Mutational analysis of a minibinder against the spore protein Tlp

The target was Tlp, a small, acid-soluble spore protein from Bacillales, represented by this sequence: MPNPDNRSDNAEKLQEMVQNTVDNFNEAKERAELSNEKDRAAIEAKNQRRLESIDSLKSEIKDES

Its binding site was almost entirely helical, with leucine and methionine side chains set among many charged and polar ones. The starting design was an 86-residue minibinder: SSEFLLKVEEIPEESDGRRRKFRVYASENSEEPVAYIEIFKKKSGNYLAVGEEVEGDVGPVAFPIIDKDIDKLIEKTLEKLKELLQ

All structures and outcomes described here were computed predictions, and none was measured in a laboratory. Each round mutated the parent, the best binder so far, and only a predicted improvement replaced it.

The first round combined the loop mutations D57->N and V61->T. D57 had formed a salt bridge with target R31, and V61 had rested against target K46, R49 and R50. The pair was predicted to be inconsequential. N57 made a backbone hydrogen bond to target K46, while threonine, probably because it is shaped like valine, stayed against R49 and R50.

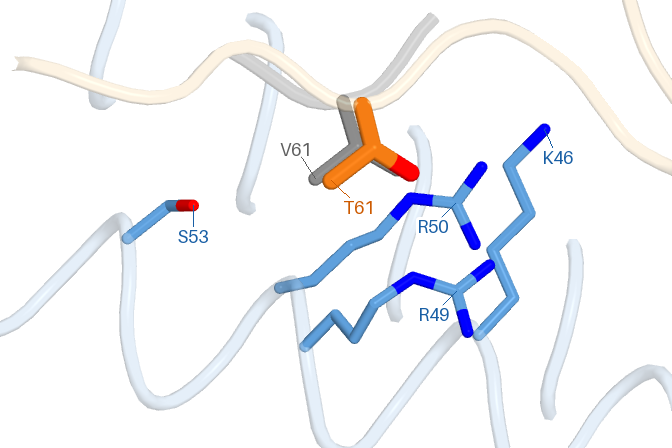
V61->T near target K46, R49, R50 and S53, with the old side chain gray, the new one orange and target residues blue. Throughout, dashed lines are the polar contacts of just the one model drawn; the text counts only contacts that most of the models share.

Round two made R18->Q in a loop, where arginine had only grazed target N6, D9 and N10. Predicted binding held steady. Glutamine settled against target N6, apparently a minor change at the periphery.

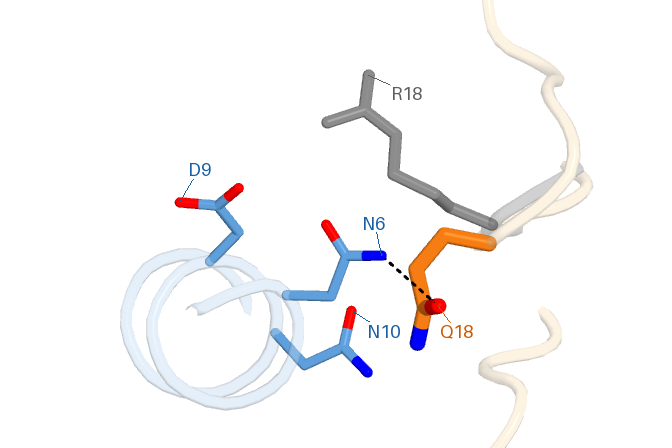
R18->Q near target N6, D9 and N10.

Round three paired F40->I with G59->R. F40, on the third strand, had contacted target N10, K13, L14 and M17, and the loop backbone at G59 had bonded to target K46 and R50. The result was a worse predicted binder. It could not be placed reliably on the target, so no contacts explained the decline.

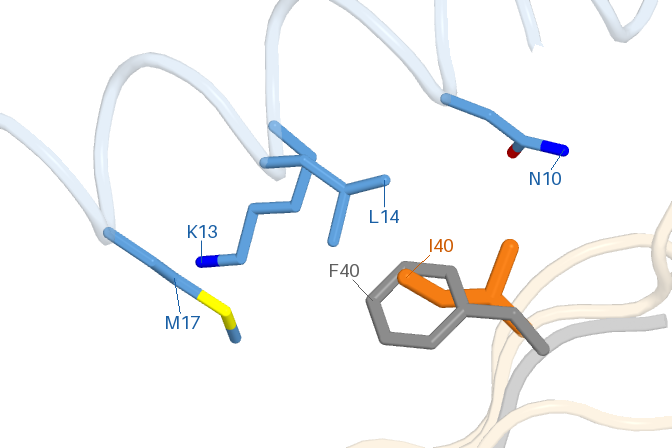
F40->I with target N10, K13, L14 and M17.

Round four introduced R19->Y and E38->A on the second and third strands, where R19 had paired with target D9 and E38 had touched target M17. Modelled affinity stayed about the same. Alanine scarcely reached M17, but tyrosine lay against target K13, perhaps offsetting the lost salt bridge.

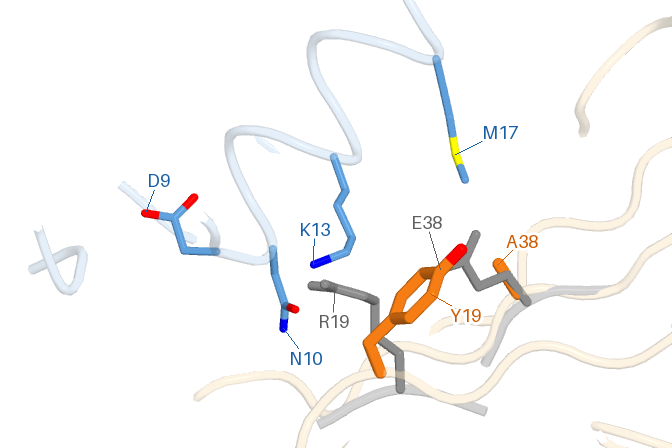
R19->Y and E38->A near target D9, N10, K13 and M17.

Round five combined K43->S and L84->F. Loop residue K43 had touched target R7 and hydrogen-bonded to E64 and S65, while helical L84 had met target R49. The computed effect was negligible. Serine gave up those bonds and phenylalanine kept the R49 contact, suggesting that the lysine was dispensable.

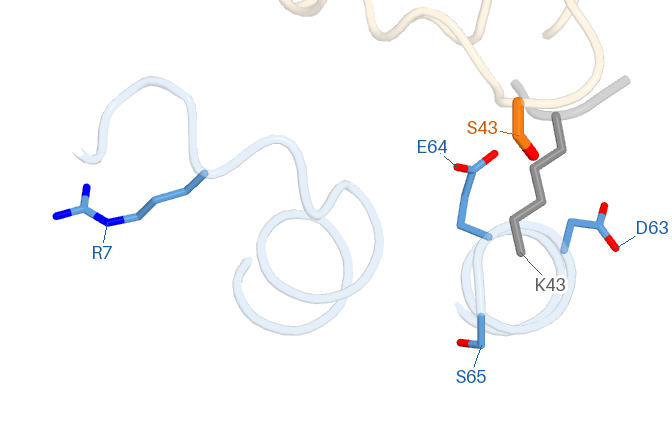
K43->S near target R7, D63, E64 and S65.

Round six made I66->R on the fifth strand, where isoleucine had leaned on target E60. Predicted binding improved, and the variant became the parent. Arginine kept that contact and added a salt bridge to E60 and a hydrogen bond to target S56. A long, positive side chain probably suited this acidic patch better than a hydrocarbon.

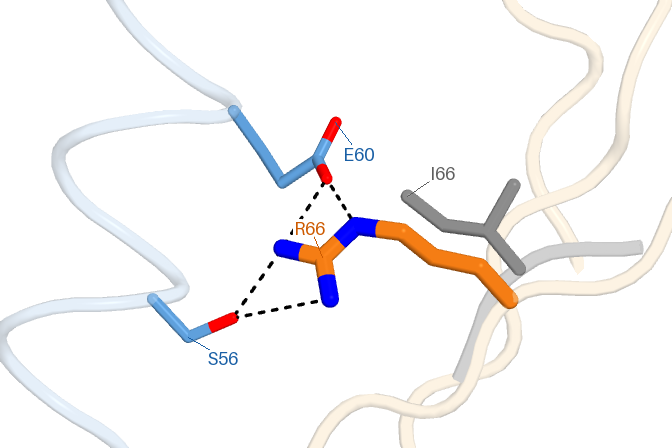
I66->R beside target S56 and E60.

Round seven joined K42->M, on the third strand, with D57->N. In the parent, K42 had formed a salt bridge with target E60, and the D57 backbone had bonded to target K46. Together they made a better predicted binder, and both were kept. Methionine nestled against target L14 and E64, while N57 hardly reached K46. With binder R66 already serving E60, nonpolar contact may have been worth more than a second charge, although K42->M was never tested alone.

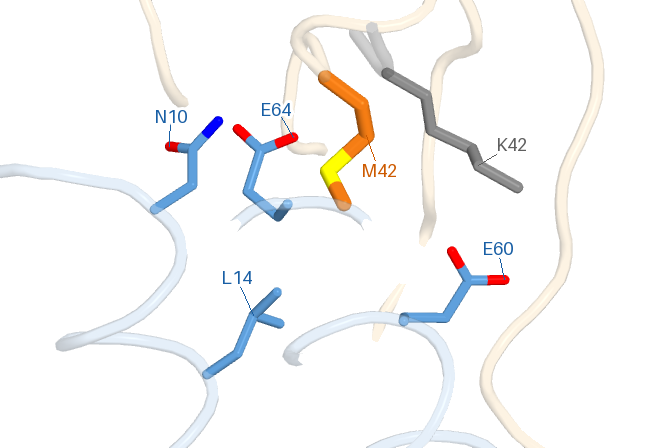
K42->M near target N10, L14, E60 and E64.

Round eight tested V61->F, where valine had contacted target K46, R49 and R50 and bonded through its backbone to S53. Expected affinity was essentially unaltered. Phenylalanine retained all but the R50 contact, so its extra bulk seemed to add little.

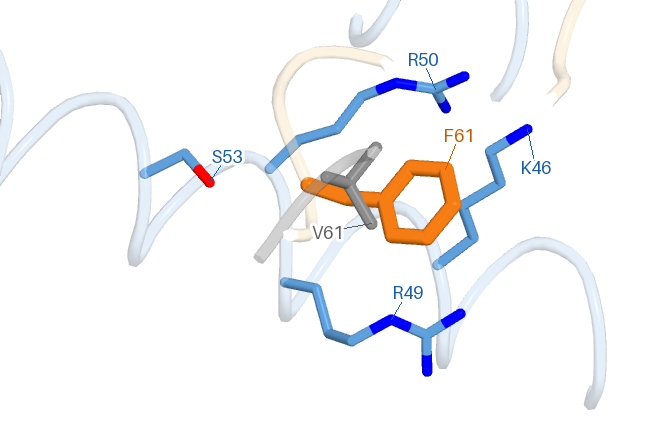
V61->F near target K46, R49, R50 and S53.

Round nine brought the loop mutations K43->R and P64->A. Lysine had bonded to target E64, and proline had rested on target S56 and L57. The variant was predicted to match the parent. Arginine kept the E64 bonds but approached the similarly charged target R7, and alanine largely withdrew. New contacts from binder V58 and P60 may have compensated.

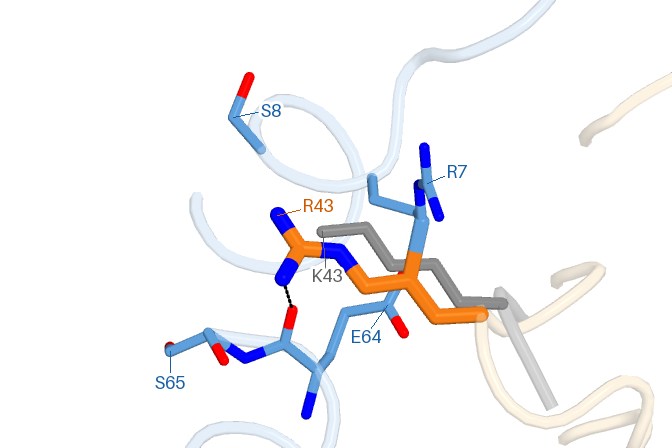
K43->R near target R7, S8, E64 and S65.

Round ten made E52->V on the fourth strand, where glutamate had brushed target M17. Modelled binding remained level. Valine found no consistent partner, as might be expected at a marginal position.

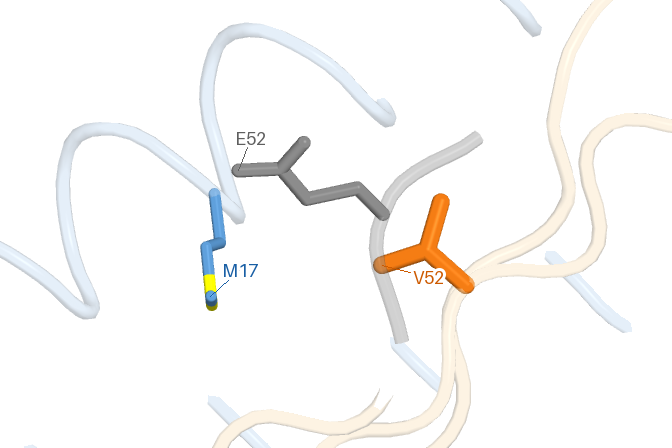
E52->V near target M17.

Round eleven combined M42->G and F63->S. M42 had lain against target L14 and E64, and the loop backbone at F63 had bonded to target S53. This made a far worse predicted binder. Both positions lost most of their contact, and binder V61 left target K46, R49 and R50. Glycine may have emptied a nonpolar site while serine unsettled the loop, but their shares could not be separated.

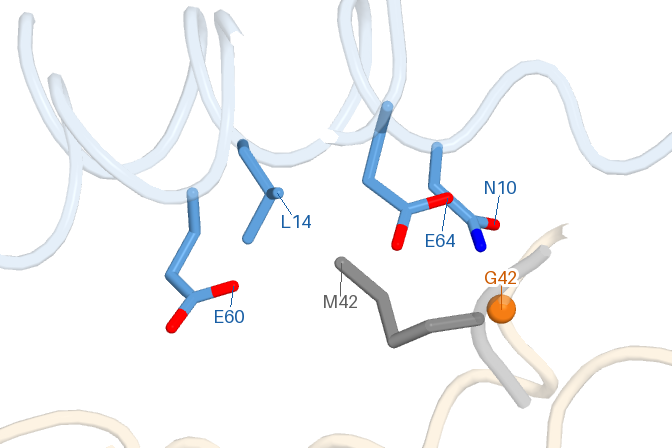
M42->G near target N10, L14, E60 and E64.

Round twelve introduced the loop mutations V58->E and F63->P. By then V58 had no stable target contact, while F63 retained its backbone bond to target S53. Predicted binding improved, and both passed into the parent. E58 and P63 only skimmed target K46 and S53, respectively, so their own contacts did not explain the gain. Binder E53 acquired a hydrogen bond to target N24, possibly reflecting a reshaped loop.

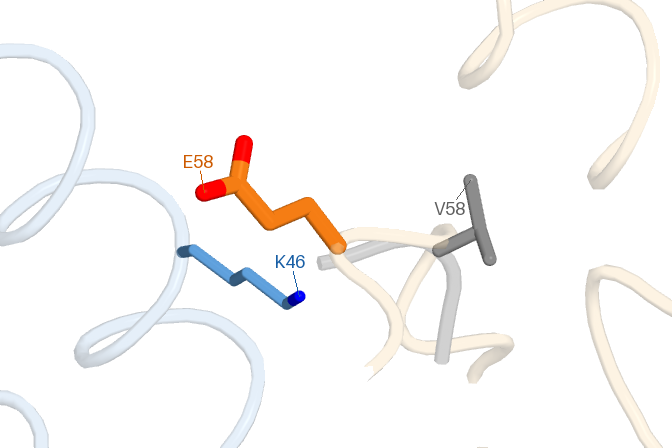
V58->E near target K46, with the old binder superimposed on the new pose.

Round thirteen paired K41->L with L84->W. K41, on the third strand, had sat near positive target R7 and bonded through its backbone to target N10; L84 had touched target R49. Computed affinity weakened. The N10 and R49 contacts survived, but binder V50 lost target L57 and binder G59 lost target K46. This shift may have outweighed any relief of charge repulsion.

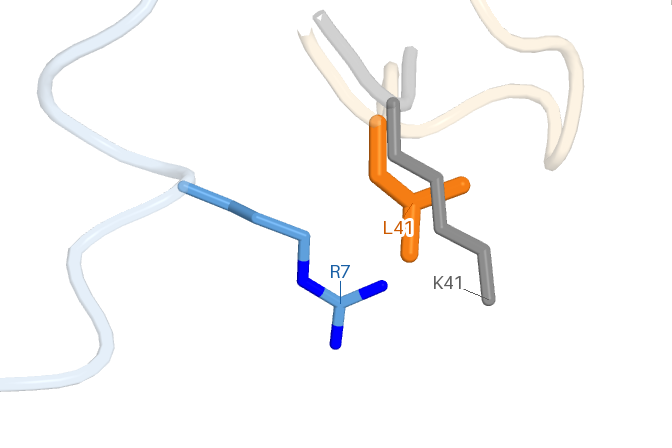
K41->L near target R7.

Round fourteen made R18->E and K43->N, where R18 had contacted target N6 and R7, and K43 had bonded to target E64. The predicted verdict was neutral. Glutamate formed a salt bridge with R7, and asparagine maintained the bonding to E64. Surface charge pairs often gain little over contact with water, which may have applied here.

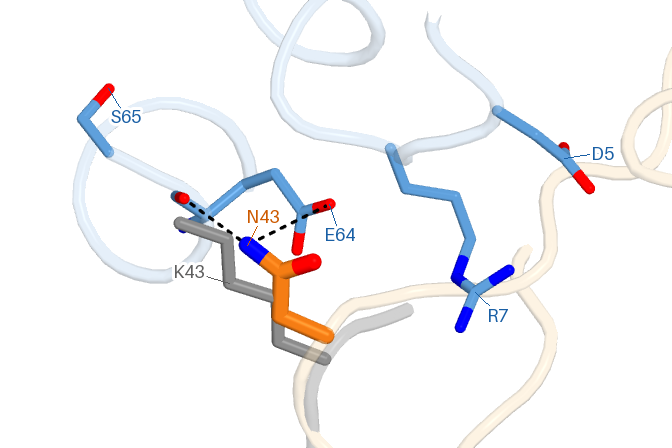
K43->N near target D5, R7, E64 and S65.

Round fifteen tested F40->N alone, replacing the ring that had spanned target N10, K13, L14 and M17. Predicted binding deteriorated sharply. Asparagine kept only a faint contact with N10, and binder R19 lost its hydrogen bond to that residue. A small polar amide presumably could not cover the nonpolar surface beneath the ring.

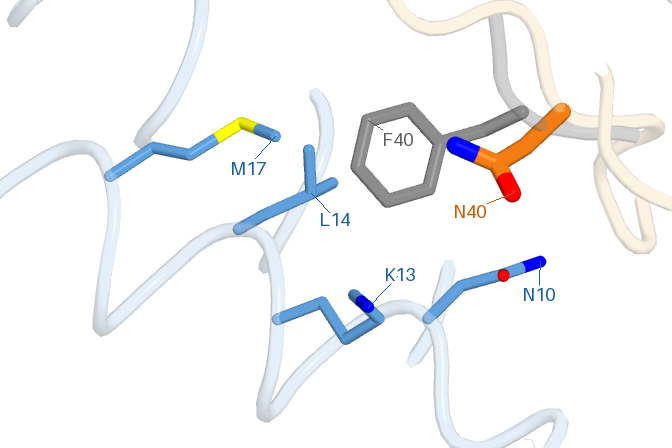
F40->N near target N10, K13, L14 and M17.

Round sixteen combined K41->P and E53->D. K41 had made its backbone bond to target N10, while loop residue E53 had hydrogen-bonded to target N24 and formed salt bridges with K46 and R50. The modelled binder was much worse. Proline preserved the N10 bond, but aspartate held only K46. The shorter acid probably lacked reach, though proline may also have strained the strand.

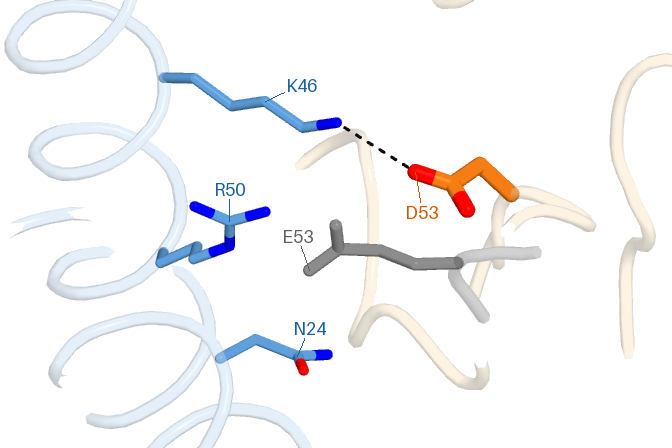
E53->D near target N24, K46 and R50.

Round seventeen paired E53->D with R19->N. R19 had engaged target D9, N10 and K13, and E53 had linked target N24, K46 and R50. Predicted affinity fell steeply. Asparagine lost the D9 salt bridge and N10 hydrogen bond, and aspartate again reached only K46. The repeated pattern implicated the shortened acid without isolating it.

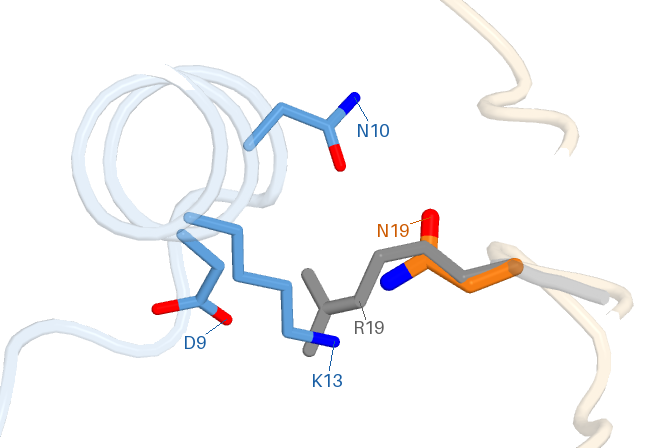
R19->N near target D9, N10 and K13.

Round eighteen made P60->A, at a loop proline that had lightly touched target K46. The mutation was predicted to be detrimental. Alanine sat more fully against K46, but binder E53 lost target N24 and binder V50 lost target L57. The rigid proline may have helped to position these neighbouring contacts.

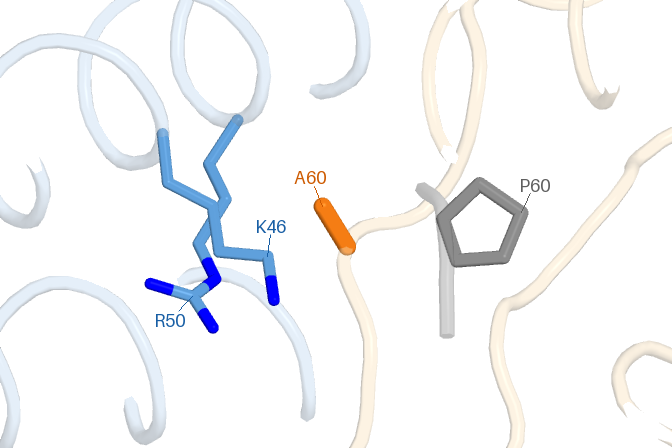
P60->A near target K46 and R50, with the old binder superimposed on the new pose.

Round nineteen combined R18->K and G59->S. R18 had rested on target N6 and R7, and the G59 backbone had bonded to target K46. Modelled binding deteriorated. Lysine moved to target S8 and serine to target N20, T21 and N24, while binder V50 lost target L57. The loop may have needed the backbone freedom of glycine, although neither replacement of G59 was tested alone.

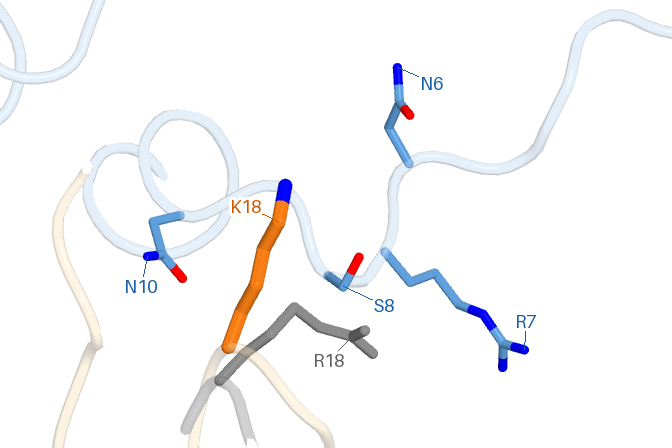
R18->K near target N6, R7, S8 and N10.

The best design was therefore the parent from round twelve, carrying K42->M, D57->N, V58->E, F63->P and I66->R. It was predicted to bind far better than the starting design, through a confidently modelled interface. Its sequence was: SSEFLLKVEEIPEESDGRRRKFRVYASENSEEPVAYIEIFKMKSGNYLAVGEEVEGNEGPVAPPIRDKDIDKLIEKTLEKLKELLQ

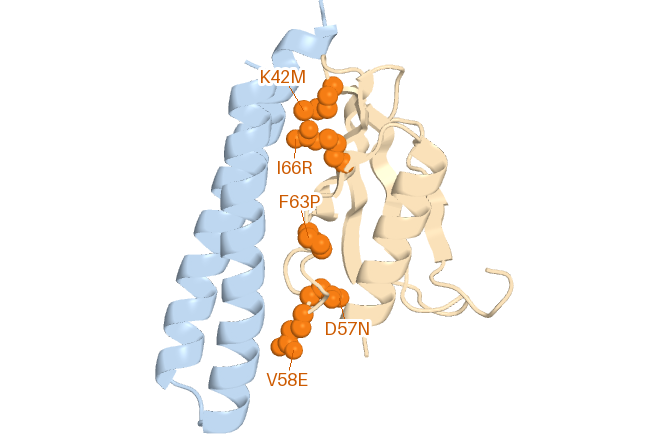
The final complex, with the target pale blue, the binder pale orange and side chains that differ from the start as orange spheres.

Overall, the predictions favored nonpolar strand residues over target L14, M17 and L57, with an aromatic ring at binder position 40 supported by L48 and V50, and methionine nearby at 42. Around this core they favored long, complementary charges: binder R66 against target E60, binder E53 against target K46 and R50, and, less decisively, binder R19 against target D9. The preferred binder loop had glycine at 59 and prolines at 60 and 63, although only position 60 was tested alone. Binder positions 18, 43, 52 and 61 tolerated some substitution. The predictions argued against a small polar residue at 40 or alanine at 60 and, on the weaker evidence of paired mutations, against shortening E53, stripping the side chain from 42, or replacing K41 or G59.